The starting design is a nanobody (VHH) modelled against the protein component of ribonuclease P from Thermotogae, where it sits across a helix and the neighboring strands. All structures and binding outcomes described here are computed predictions, and none comes from an assay.

Target sequence: MTESFTRRERLRLRRDFLLIFKEGKSLQNEYFVVLFRKNGLDYSRLGIVVKRKFGKATRRNKLKRWVREIFRRNKGVIPKGFDIVVIPRKKLSEEFERVDFWTVREKLLNLLKRIEG

Starting design: EVQLLESGGGEVQPGGSLRLSCAASGFTVSSYWMSWYRQAPGKQREWVSVIANFGFILYAESVKGRFTISRDNAKNTLYLQMSSLRAEDTAVYYCARGPQGGNIRAVESWGQGTLVTVKP

Backbone model:
Amino acid sequence: MTESFTRRERLRLRRDFLLIFKEGKSLQNEYFVVLFRKNGLDYSRLGIVVKRKFGKATRRNKLKRWVREIFRRNKGVIPKGFDIVVIPRKKLSEEFERVDFWTVREKLLNLLKRIEG
Amino acid sequence: EVQLLESGGGEVQPGGSLRLSCAASGFTVSSYWMSWYRQAPGKQREWVSVIANFGFILYAESVKGRFTISRDNAKNTLYLQMSSLRAEDTAVYYCARGPQGGNIRAVESWGQGTLVTVKP
């Protein structure tokens, strides 16, 4: 599996987000909510939703970069064929200045590898 | 023990407004997916709106722009503000507790319901 994150792997269309909310499943821990739904493709697509309450734009963009990096580098353990939305929770917002990338990676991957149809 | 107690139903004229409340006990409303459903006479129970534990909100197309779901964490209460009411909104309205994870559309607990009647 490559470590790329291509345009086709981005979940961008509003319709795709609505389908996940209407028909999908969720997993969560203290830092993240992960929503997912089978997509019928041979690869997974990733959307990231960070509310303005999470922080300033630089903080929100930093988290988005981390989530994309985690997805890109760990495709081997992330199930294929899903539309996936990653949403940070309030506790991560409160602790973001104190956590490191590896802690965030472990919390997110614990959810992503549990995705199932 | 999980309990959901709806209130605020009643009779209104078309174009009127009502605010439904759902007082919750035995759990924290902000930790769960919380929904409103309704059931018109002779019809299947249908989803109206949801507020996710992380704050995302969705509405059924038939009520979008007219209804507003919200919650008050201090009172542990879910609300449905209904405006521009129509005869087809006549139904028993149910508060529903969804899961913390798993099937987003699953309902784990139901309230008893509150009747909203919009006169023709």
């Amino acid at each position: 599996m490559t470590e790329s994150f291509t345009r086709r792997e981005r979940l961008r269309l509003r319709r795709d987000f609505l389908l996940i909310f209407k028909e999908g499943k969720s997993l969560q821990n203290e830092y993240f909510v992960v929503l997912f739904r089978k997509n019928g493709l041979d690869y997974s697509r990733l959307g990231i939703v960070v509310k303005r309450k999470f922080g300033k734009a630089t903080r929100r963009n930093k988290l988005k970069r981390w989530v994309r990096e985690i997805f890109r580098r760990n495709k081997g353990v992330i199930p294929k064929g899903f539309d996936i939305v990653v949403i940070p929770r309030k506790k991560l917002s409160e602790e973001f200045e104190r956590v490191d990338f590896w802690t965030v990676r472990e919390k997110l991957l614990n959810l992503l590898k549990r995705i199932e149809g | 023990e999980v309990q959901l107690l709806e209130s605020g139903g009643g009779e209104v004229q078309p174009g009127g407004s009502l605010r439904l409340s759902c007082a919750a006990s035995g759990f924290t409303v902000s930790s769960y997916w919380m929904s409103w459903y309704r059931q018109a006479p002779g019809k299947q129970r249908e989803w109206v709106s949801v507020i996710a534990n992380f704050g995302f909100i969705l509405y059924a197309e038939s009520v979008k722009g007219r209804f507003t779901i919200s919650r008050d964490n201090a009172k542990n209460t879910l609300y449905l503000q209904m405006s521009s009411l129509r005869a087809e909104d006549t139904a028993v309205y149910y508060c529903a507790r969804g899961p913390q994870g798993g099937n987003i559309r699953a309902v784990e607990s139901w309230g008893q319901g509150t009747l909203v009647t919009v006169k023709p």

Numbering is sequential along each chain, not by an antibody scheme. The binder's Trp33 in CDR1 and Phe54, Phe56 and Leu58 in CDR2 cover a hydrophobic patch formed by target Phe21, Val33, Leu35, Val49 and Ile87. In CDR3, Gly102 and Ile104 form backbone-to-backbone hydrogen bonds with target Ser26 and Gly24, respectively, while Arg105 rests against target Lys22. All edits are to the binder.

The first mutant combines p.Tyr32Ser, at a residue with no stable target contact, and p.Gly102Ala, at the glycine bonded to target Ser26. It comes out behind the starting design in the prediction. No reliable pose emerges, so contacts cannot explain the loss or assign it to either edit.

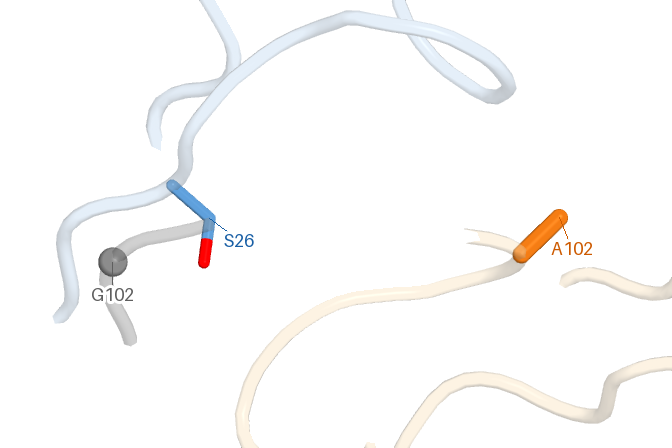
Close-up of p.Gly102Ala near target Ser26, laid onto the earlier pose, with old side chains in gray, new in orange and target residues in blue. Each close-up shows one of several predicted models, with close polar atoms joined by dashes; the description keeps to bonds found in a majority of the models.

The edits p.Phe54Leu and p.Ile104Trp replace a ring lying on target Val33, Leu35 and Ile87 and a residue lying along target Gly24 to Ser26. The pair is computed to be strongly unfavorable. The pose is uncertain, although lost aromatic surface and crowding by tryptophan are both plausible causes.

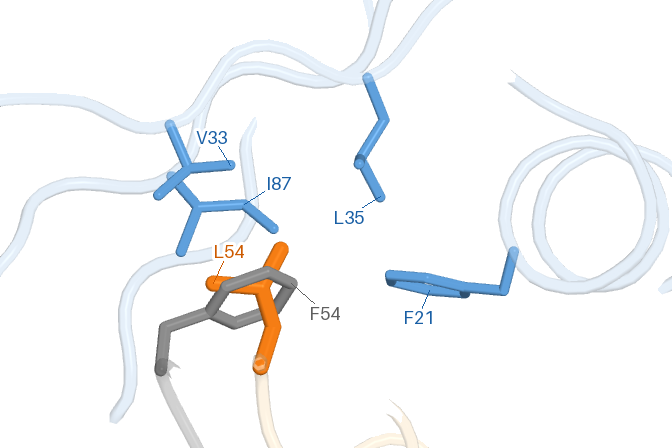
The p.Phe54Leu edit with target Phe21, Val33, Leu35 and Ile87.

Binder Asn53 and Gly101, which only graze target Gln28 and Ser26, respectively, are changed by p.Asn53Gln and p.Gly101Glu. This mutant is expected to enhance affinity greatly and becomes the running best. Gln53 hydrogen-bonds to target Gln28, while Glu101 lies against target Leu27, bonds to the Gln28 backbone and forms a salt bridge with Arg114. Binder Gln100 also gains a hydrogen bond to target Ser26. The longer side chains probably reach polar partners that were too distant before, though their contributions cannot be separated.

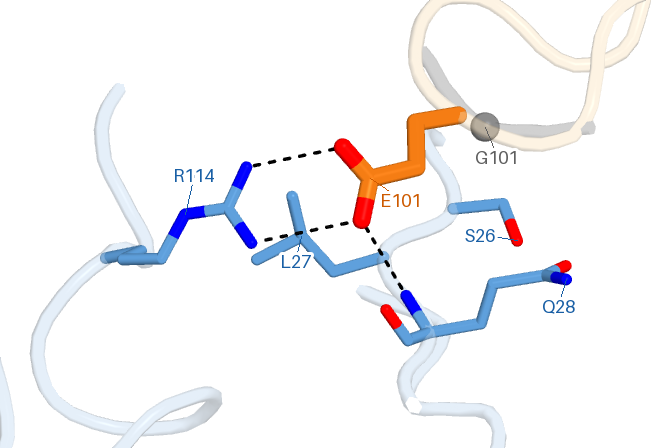
The p.Gly101Glu edit with target Ser26, Leu27, Gln28 and Arg114.

On this background, p.Phe54Asn alters the ring on the hydrophobic patch, and p.Glu101Lys alters the partner of target Arg114. The prediction puts the mutant far behind, with no dependable pose. A polar amide is likely a poor cover for the patch, and lysine may be repelled by the arginine.

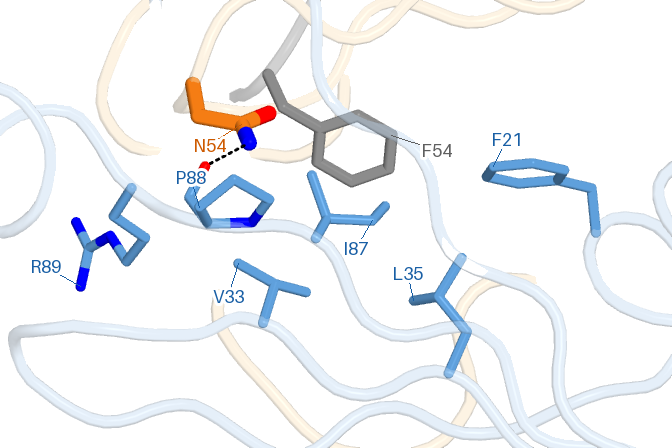
The p.Phe54Asn edit with target Phe21, Val33, Leu35, Ile87, Pro88 and Arg89.

The single edit p.Gly102Thr adds a branched side chain where the binder backbone pairs with target Ser26. It is expected to reduce affinity sharply. The backbone pairing survives, but target Phe21 loses contact with binder Phe54 and Phe56 and instead meets Trp47, Val50 and Ile104. This suggests that making room for threonine shifts the binder on the patch.

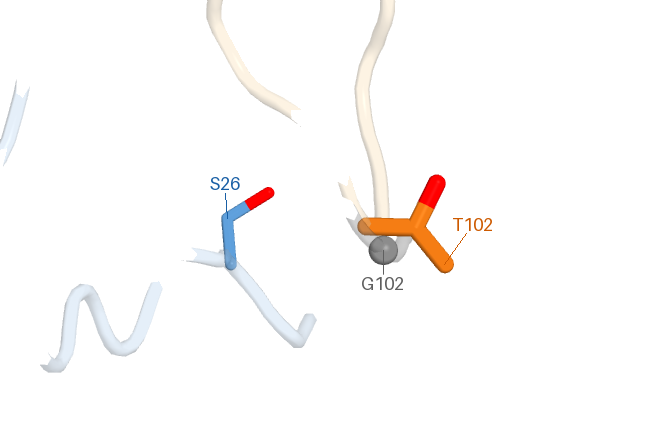
The p.Gly102Thr edit beside target Ser26.

In CDR1, p.Ser31Asp replaces a serine that has no persistent contact with the target. The edit is computed to be favorable and is carried forward. Asp31 forms a salt bridge with target Arg89, and binder Val50 and Ile104 settle against target Phe21 as Phe54 leaves it. A complementary charge at the rim of the interface is the likely benefit.

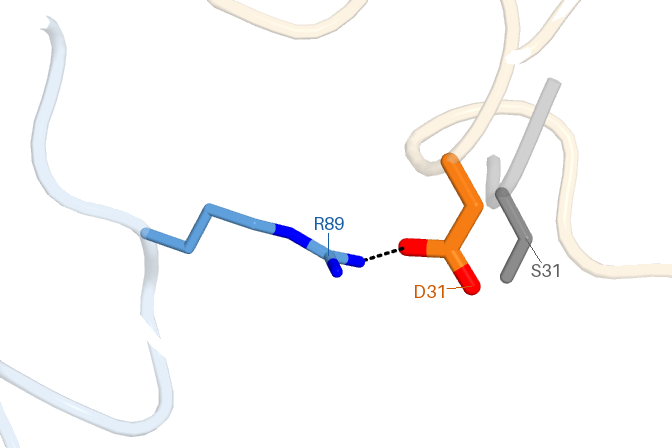
The p.Ser31Asp edit beside target Arg89.

Binder Trp33 spans target Phe17, Phe21 and Leu35 in the running best, and p.Trp33Ile makes it smaller. This mutant falls behind in the prediction. Isoleucine only brushes target Phe21, which suggests that hydrophobicity alone is insufficient here without the reach and breadth of the indole ring.

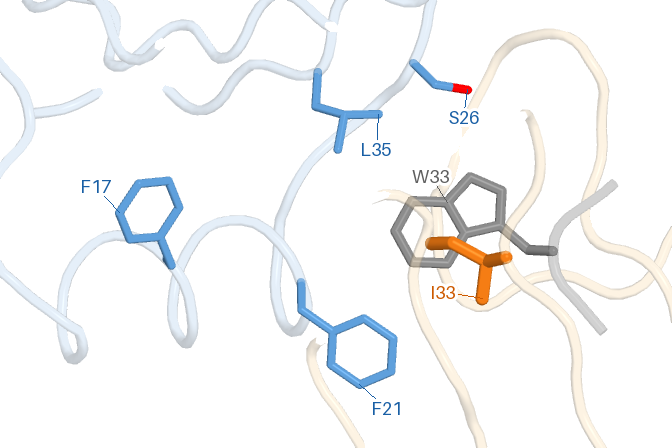
The p.Trp33Ile edit with target Phe17, Phe21, Ser26 and Leu35.

A CDR3 mutant joins p.Glu101Ile, p.Asn103Phe and p.Ile104Leu. The old glutamate pairs with target Arg114, the asparagine skims target Gly24 and Lys25, and the isoleucine contacts target Ile20, Phe21 and Gly24 to Ser26. Predicted affinity is essentially unchanged, and the edits are not kept. Ile101 still touches target Leu27, Phe103 lies on target Lys25, and Leu104 reaches target Leu35. Added packing may offset the loss of the salt bridges from binder positions 101 and 31.

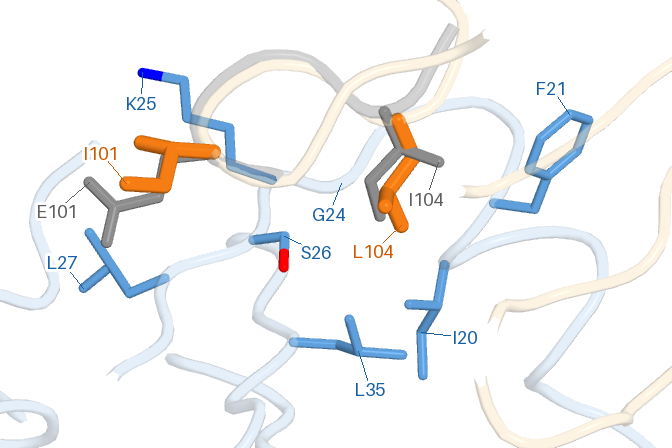
The p.Ile104Leu and p.Glu101Ile edits with target Ile20, Phe21, Gly24 to Leu27, and Leu35.

The edit p.Phe56Leu trims a ring that touches target Leu13, Phe17 and Val49. The mutant comes out about level in the prediction, so the running best stands. Leu56 retains only target Phe17, and the binder loses its Asp31 salt bridge and Gln53 hydrogen bond, while Ile104 gains target Leu35. An aromatic ring appears dispensable at position 56.

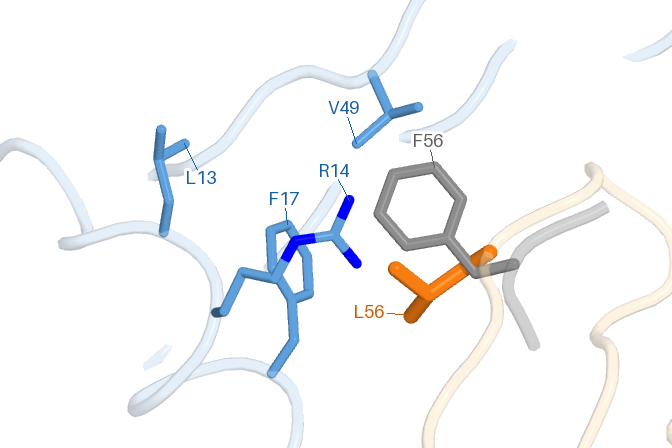
The p.Phe56Leu edit with target Leu13, Arg14, Phe17 and Val49.

Next, p.Trp33Asp replaces the indole on the hydrophobic patch, and p.Gln100Thr replaces a residue that bonds to target Ser26 and leans on Gln28. A large reduction in affinity is expected. Asp33 finds no lasting partner, and Thr100 keeps the contact with target Gln28 but not the hydrogen bond. Losing the indole probably contributes, as it does with isoleucine, but the threonine may add to the cost.

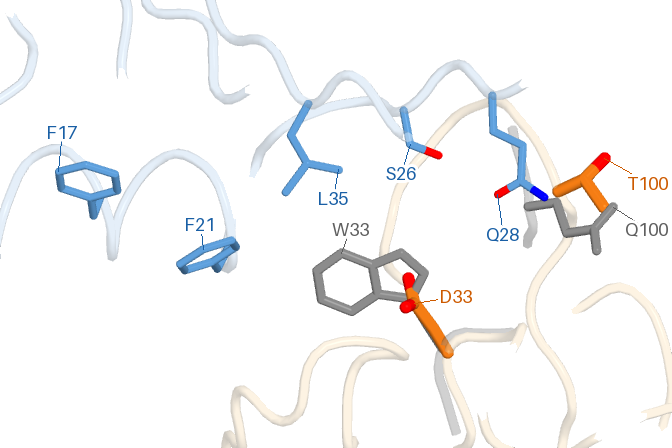
The p.Gln100Thr and p.Trp33Asp edits with target Phe17, Phe21, Ser26, Gln28 and Leu35.

Another mutant carries p.Gly55Phe, p.Ile57Val and p.Arg105Leu. Binder Gly55 and Ile57 make only glancing contact with target Lys51 and Phe17, respectively, whereas Arg105 lies over target Phe21 and Lys22. The combination is computed to be highly unfavorable. Phe55 meets target Lys53, Val57 has no stable contact, and Leu105 keeps only target Lys22. Binder Lys64 also comes close to target Arg14. Charge repulsion, reduced cover of target Phe21 or a loop strained by losing its glycine could each be responsible.

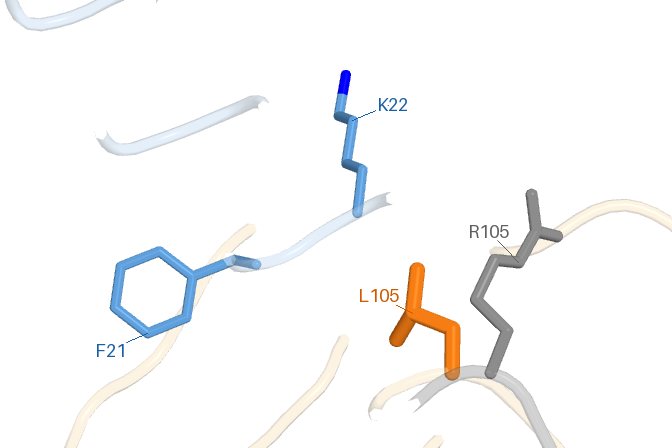
The p.Arg105Leu edit with target Phe21 and Lys22.

Within CDR2, p.Gln53His, p.Phe54Ser and p.Leu58Met change the partner of target Gln28, the ring on target Phe17, Leu35 and Ile87, and the leucine on target Phe17, Leu18 and Phe21. This mutant comes out far behind in the prediction. His53 preserves the hydrogen bond and Met58 keeps target Leu18 and Phe21, but Ser54 touches only target Val33. Binder Phe56 moves onto target Leu35 and Ile87, and the Asp31 salt bridge disappears. Removal of the Phe54 ring is a plausible cause, though it is not isolated.

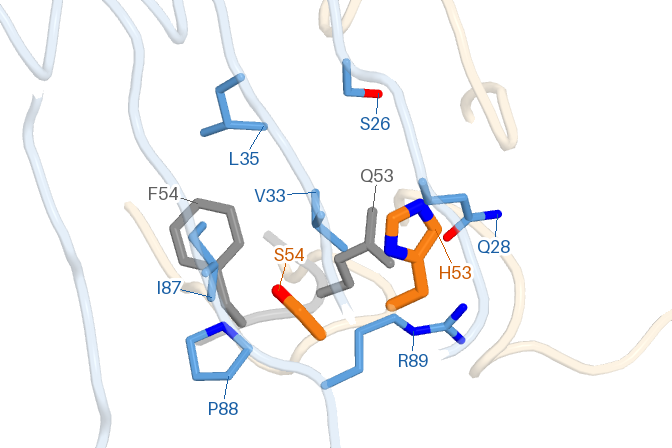
The p.Phe54Ser and p.Gln53His edits with target residues including Gln28, Val33, Leu35 and Ile87.

The edits p.Asp31Tyr, p.Asn103Thr and p.Arg105Tyr affect the salt bridge to target Arg89, a light contact with target Gly24 and Lys25, and the packing over target Phe21 and Lys22. Together they are expected to reduce affinity substantially. Tyr31 has no steady partner, Thr103 remains as marginal as asparagine, and Tyr105 holds only target Lys22. The salt bridge is lost in other mutants without a net penalty, so it is unlikely to be the whole explanation.

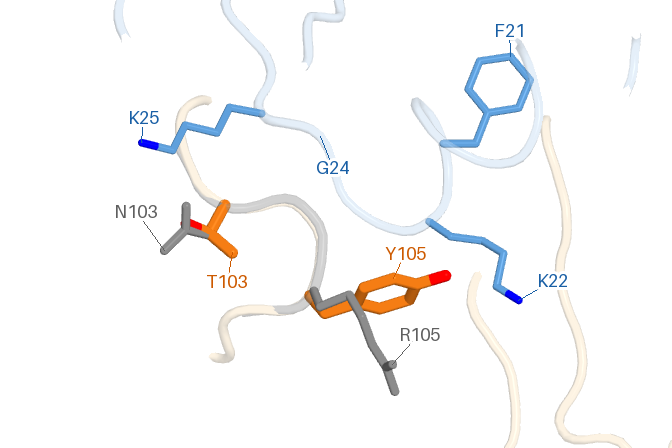
The p.Arg105Tyr and p.Asn103Thr edits with target Phe21, Lys22, Gly24 and Lys25.

A further mutant combines p.Phe56Leu, p.Asn103His and p.Ile104Leu, at residues that respectively touch target Leu13, Phe17 and Val49, graze target Gly24 and Lys25, and lie against target Ile20, Phe21 and Gly24 to Ser26. It comes out ahead in the prediction and becomes the running best. Leu56 keeps target Phe17, His103 rests on target Lys25, and Leu104 adds target Leu35 to the contacts isoleucine made. Framework Trp47 gains target Leu18, while the binder's Asp31 salt bridge is lost. Fuller CDR3 packing may explain the gain, since p.Phe56Leu alone is neutral, but neither CDR3 edit is tested by itself.

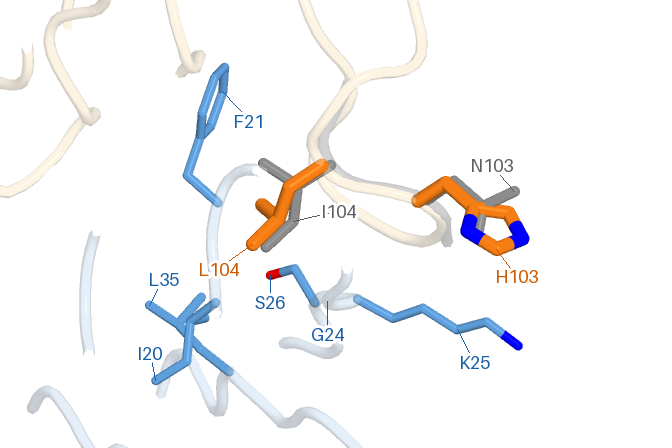
The p.Ile104Leu and p.Asn103His edits with target Ile20, Phe21, Gly24 to Ser26, and Leu35.

The edit p.Arg105Lys exchanges the side chain lying across target Phe21 and Lys22. It is computed to be roughly neutral, and arginine stays. Lysine keeps both contacts, unlike leucine or tyrosine, which suggests that either long, flexible, positively charged side chain serves here.

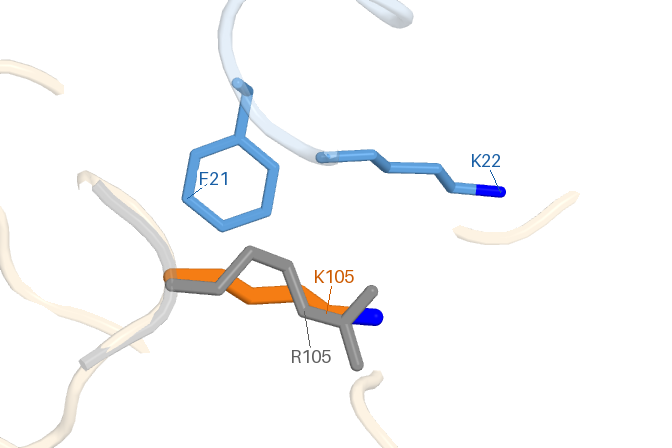
The p.Arg105Lys edit with target Phe21 and Lys22.

With p.Leu58Val and p.Gly102Asn, the changes fall on the leucine covering target Phe17, Leu18 and Phe21 and the glycine paired with target Ser26. The pair is computed to be unfavorable and is not kept. Val58 no longer reaches target Phe21, while Asn102 maintains the backbone bond. Either the shorter reach at 58 or the added side chain at 102 could account for the decline.

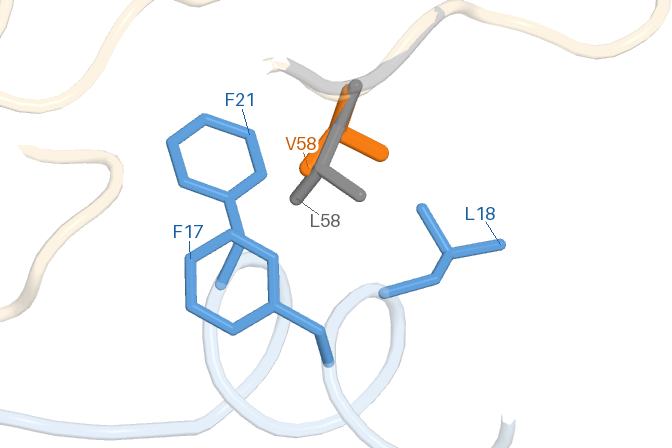
The p.Leu58Val edit with target Phe17, Leu18 and Phe21.

The overall best design carries p.Ser31Asp, p.Asn53Gln, p.Phe56Leu, p.Gly101Glu, p.Asn103His and p.Ile104Leu. It comes out far ahead of the start in the prediction, and its interface is modelled with confidence.

Final design: EVQLLESGGGEVQPGGSLRLSCAASGFTVSDYWMSWYRQAPGKQREWVSVIAQFGLILYAESVKGRFTISRDNAKNTLYLQMSSLRAEDTAVYYCARGPQEGHLRAVESWGQGTLVTVKP

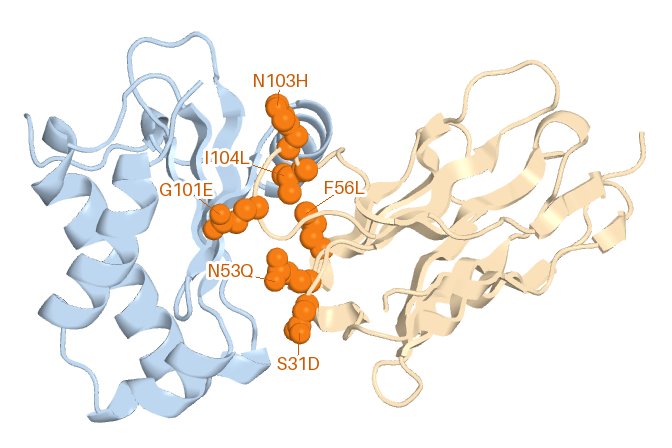
The whole final complex, with the target in pale blue, the binder in pale orange and side chains that differ from the start as orange spheres.

Against this target, the predictions favor broad hydrophobic cover of its Phe17, Leu18, Phe21, Leu35 and Ile87. The binder supplies this with large aromatics at 33 and 54 and leucines at 58 and 104, supported by Trp47 and Val50, while leucine suffices at 56. They also favor a CDR3 backbone paired with target Gly24 and Ser26, with glycine at 102, a ring such as histidine at 103 against target Lys25, and arginine or lysine at 105.

Around that core, the largest predicted gain comes from binder Gln53 and Glu101 together, which reach target Gln28 and Arg114. Aspartate at 31 helps when introduced, although its salt bridge is absent from the final model. The predictions most directly disfavor shrinking binder Trp33 to isoleucine and placing threonine at 102. On the weaker evidence of combined edits, they also argue against other side chains at 102, smaller or polar residues at 54, a positive charge at 101, tryptophan at 104 and uncharged replacements at 105.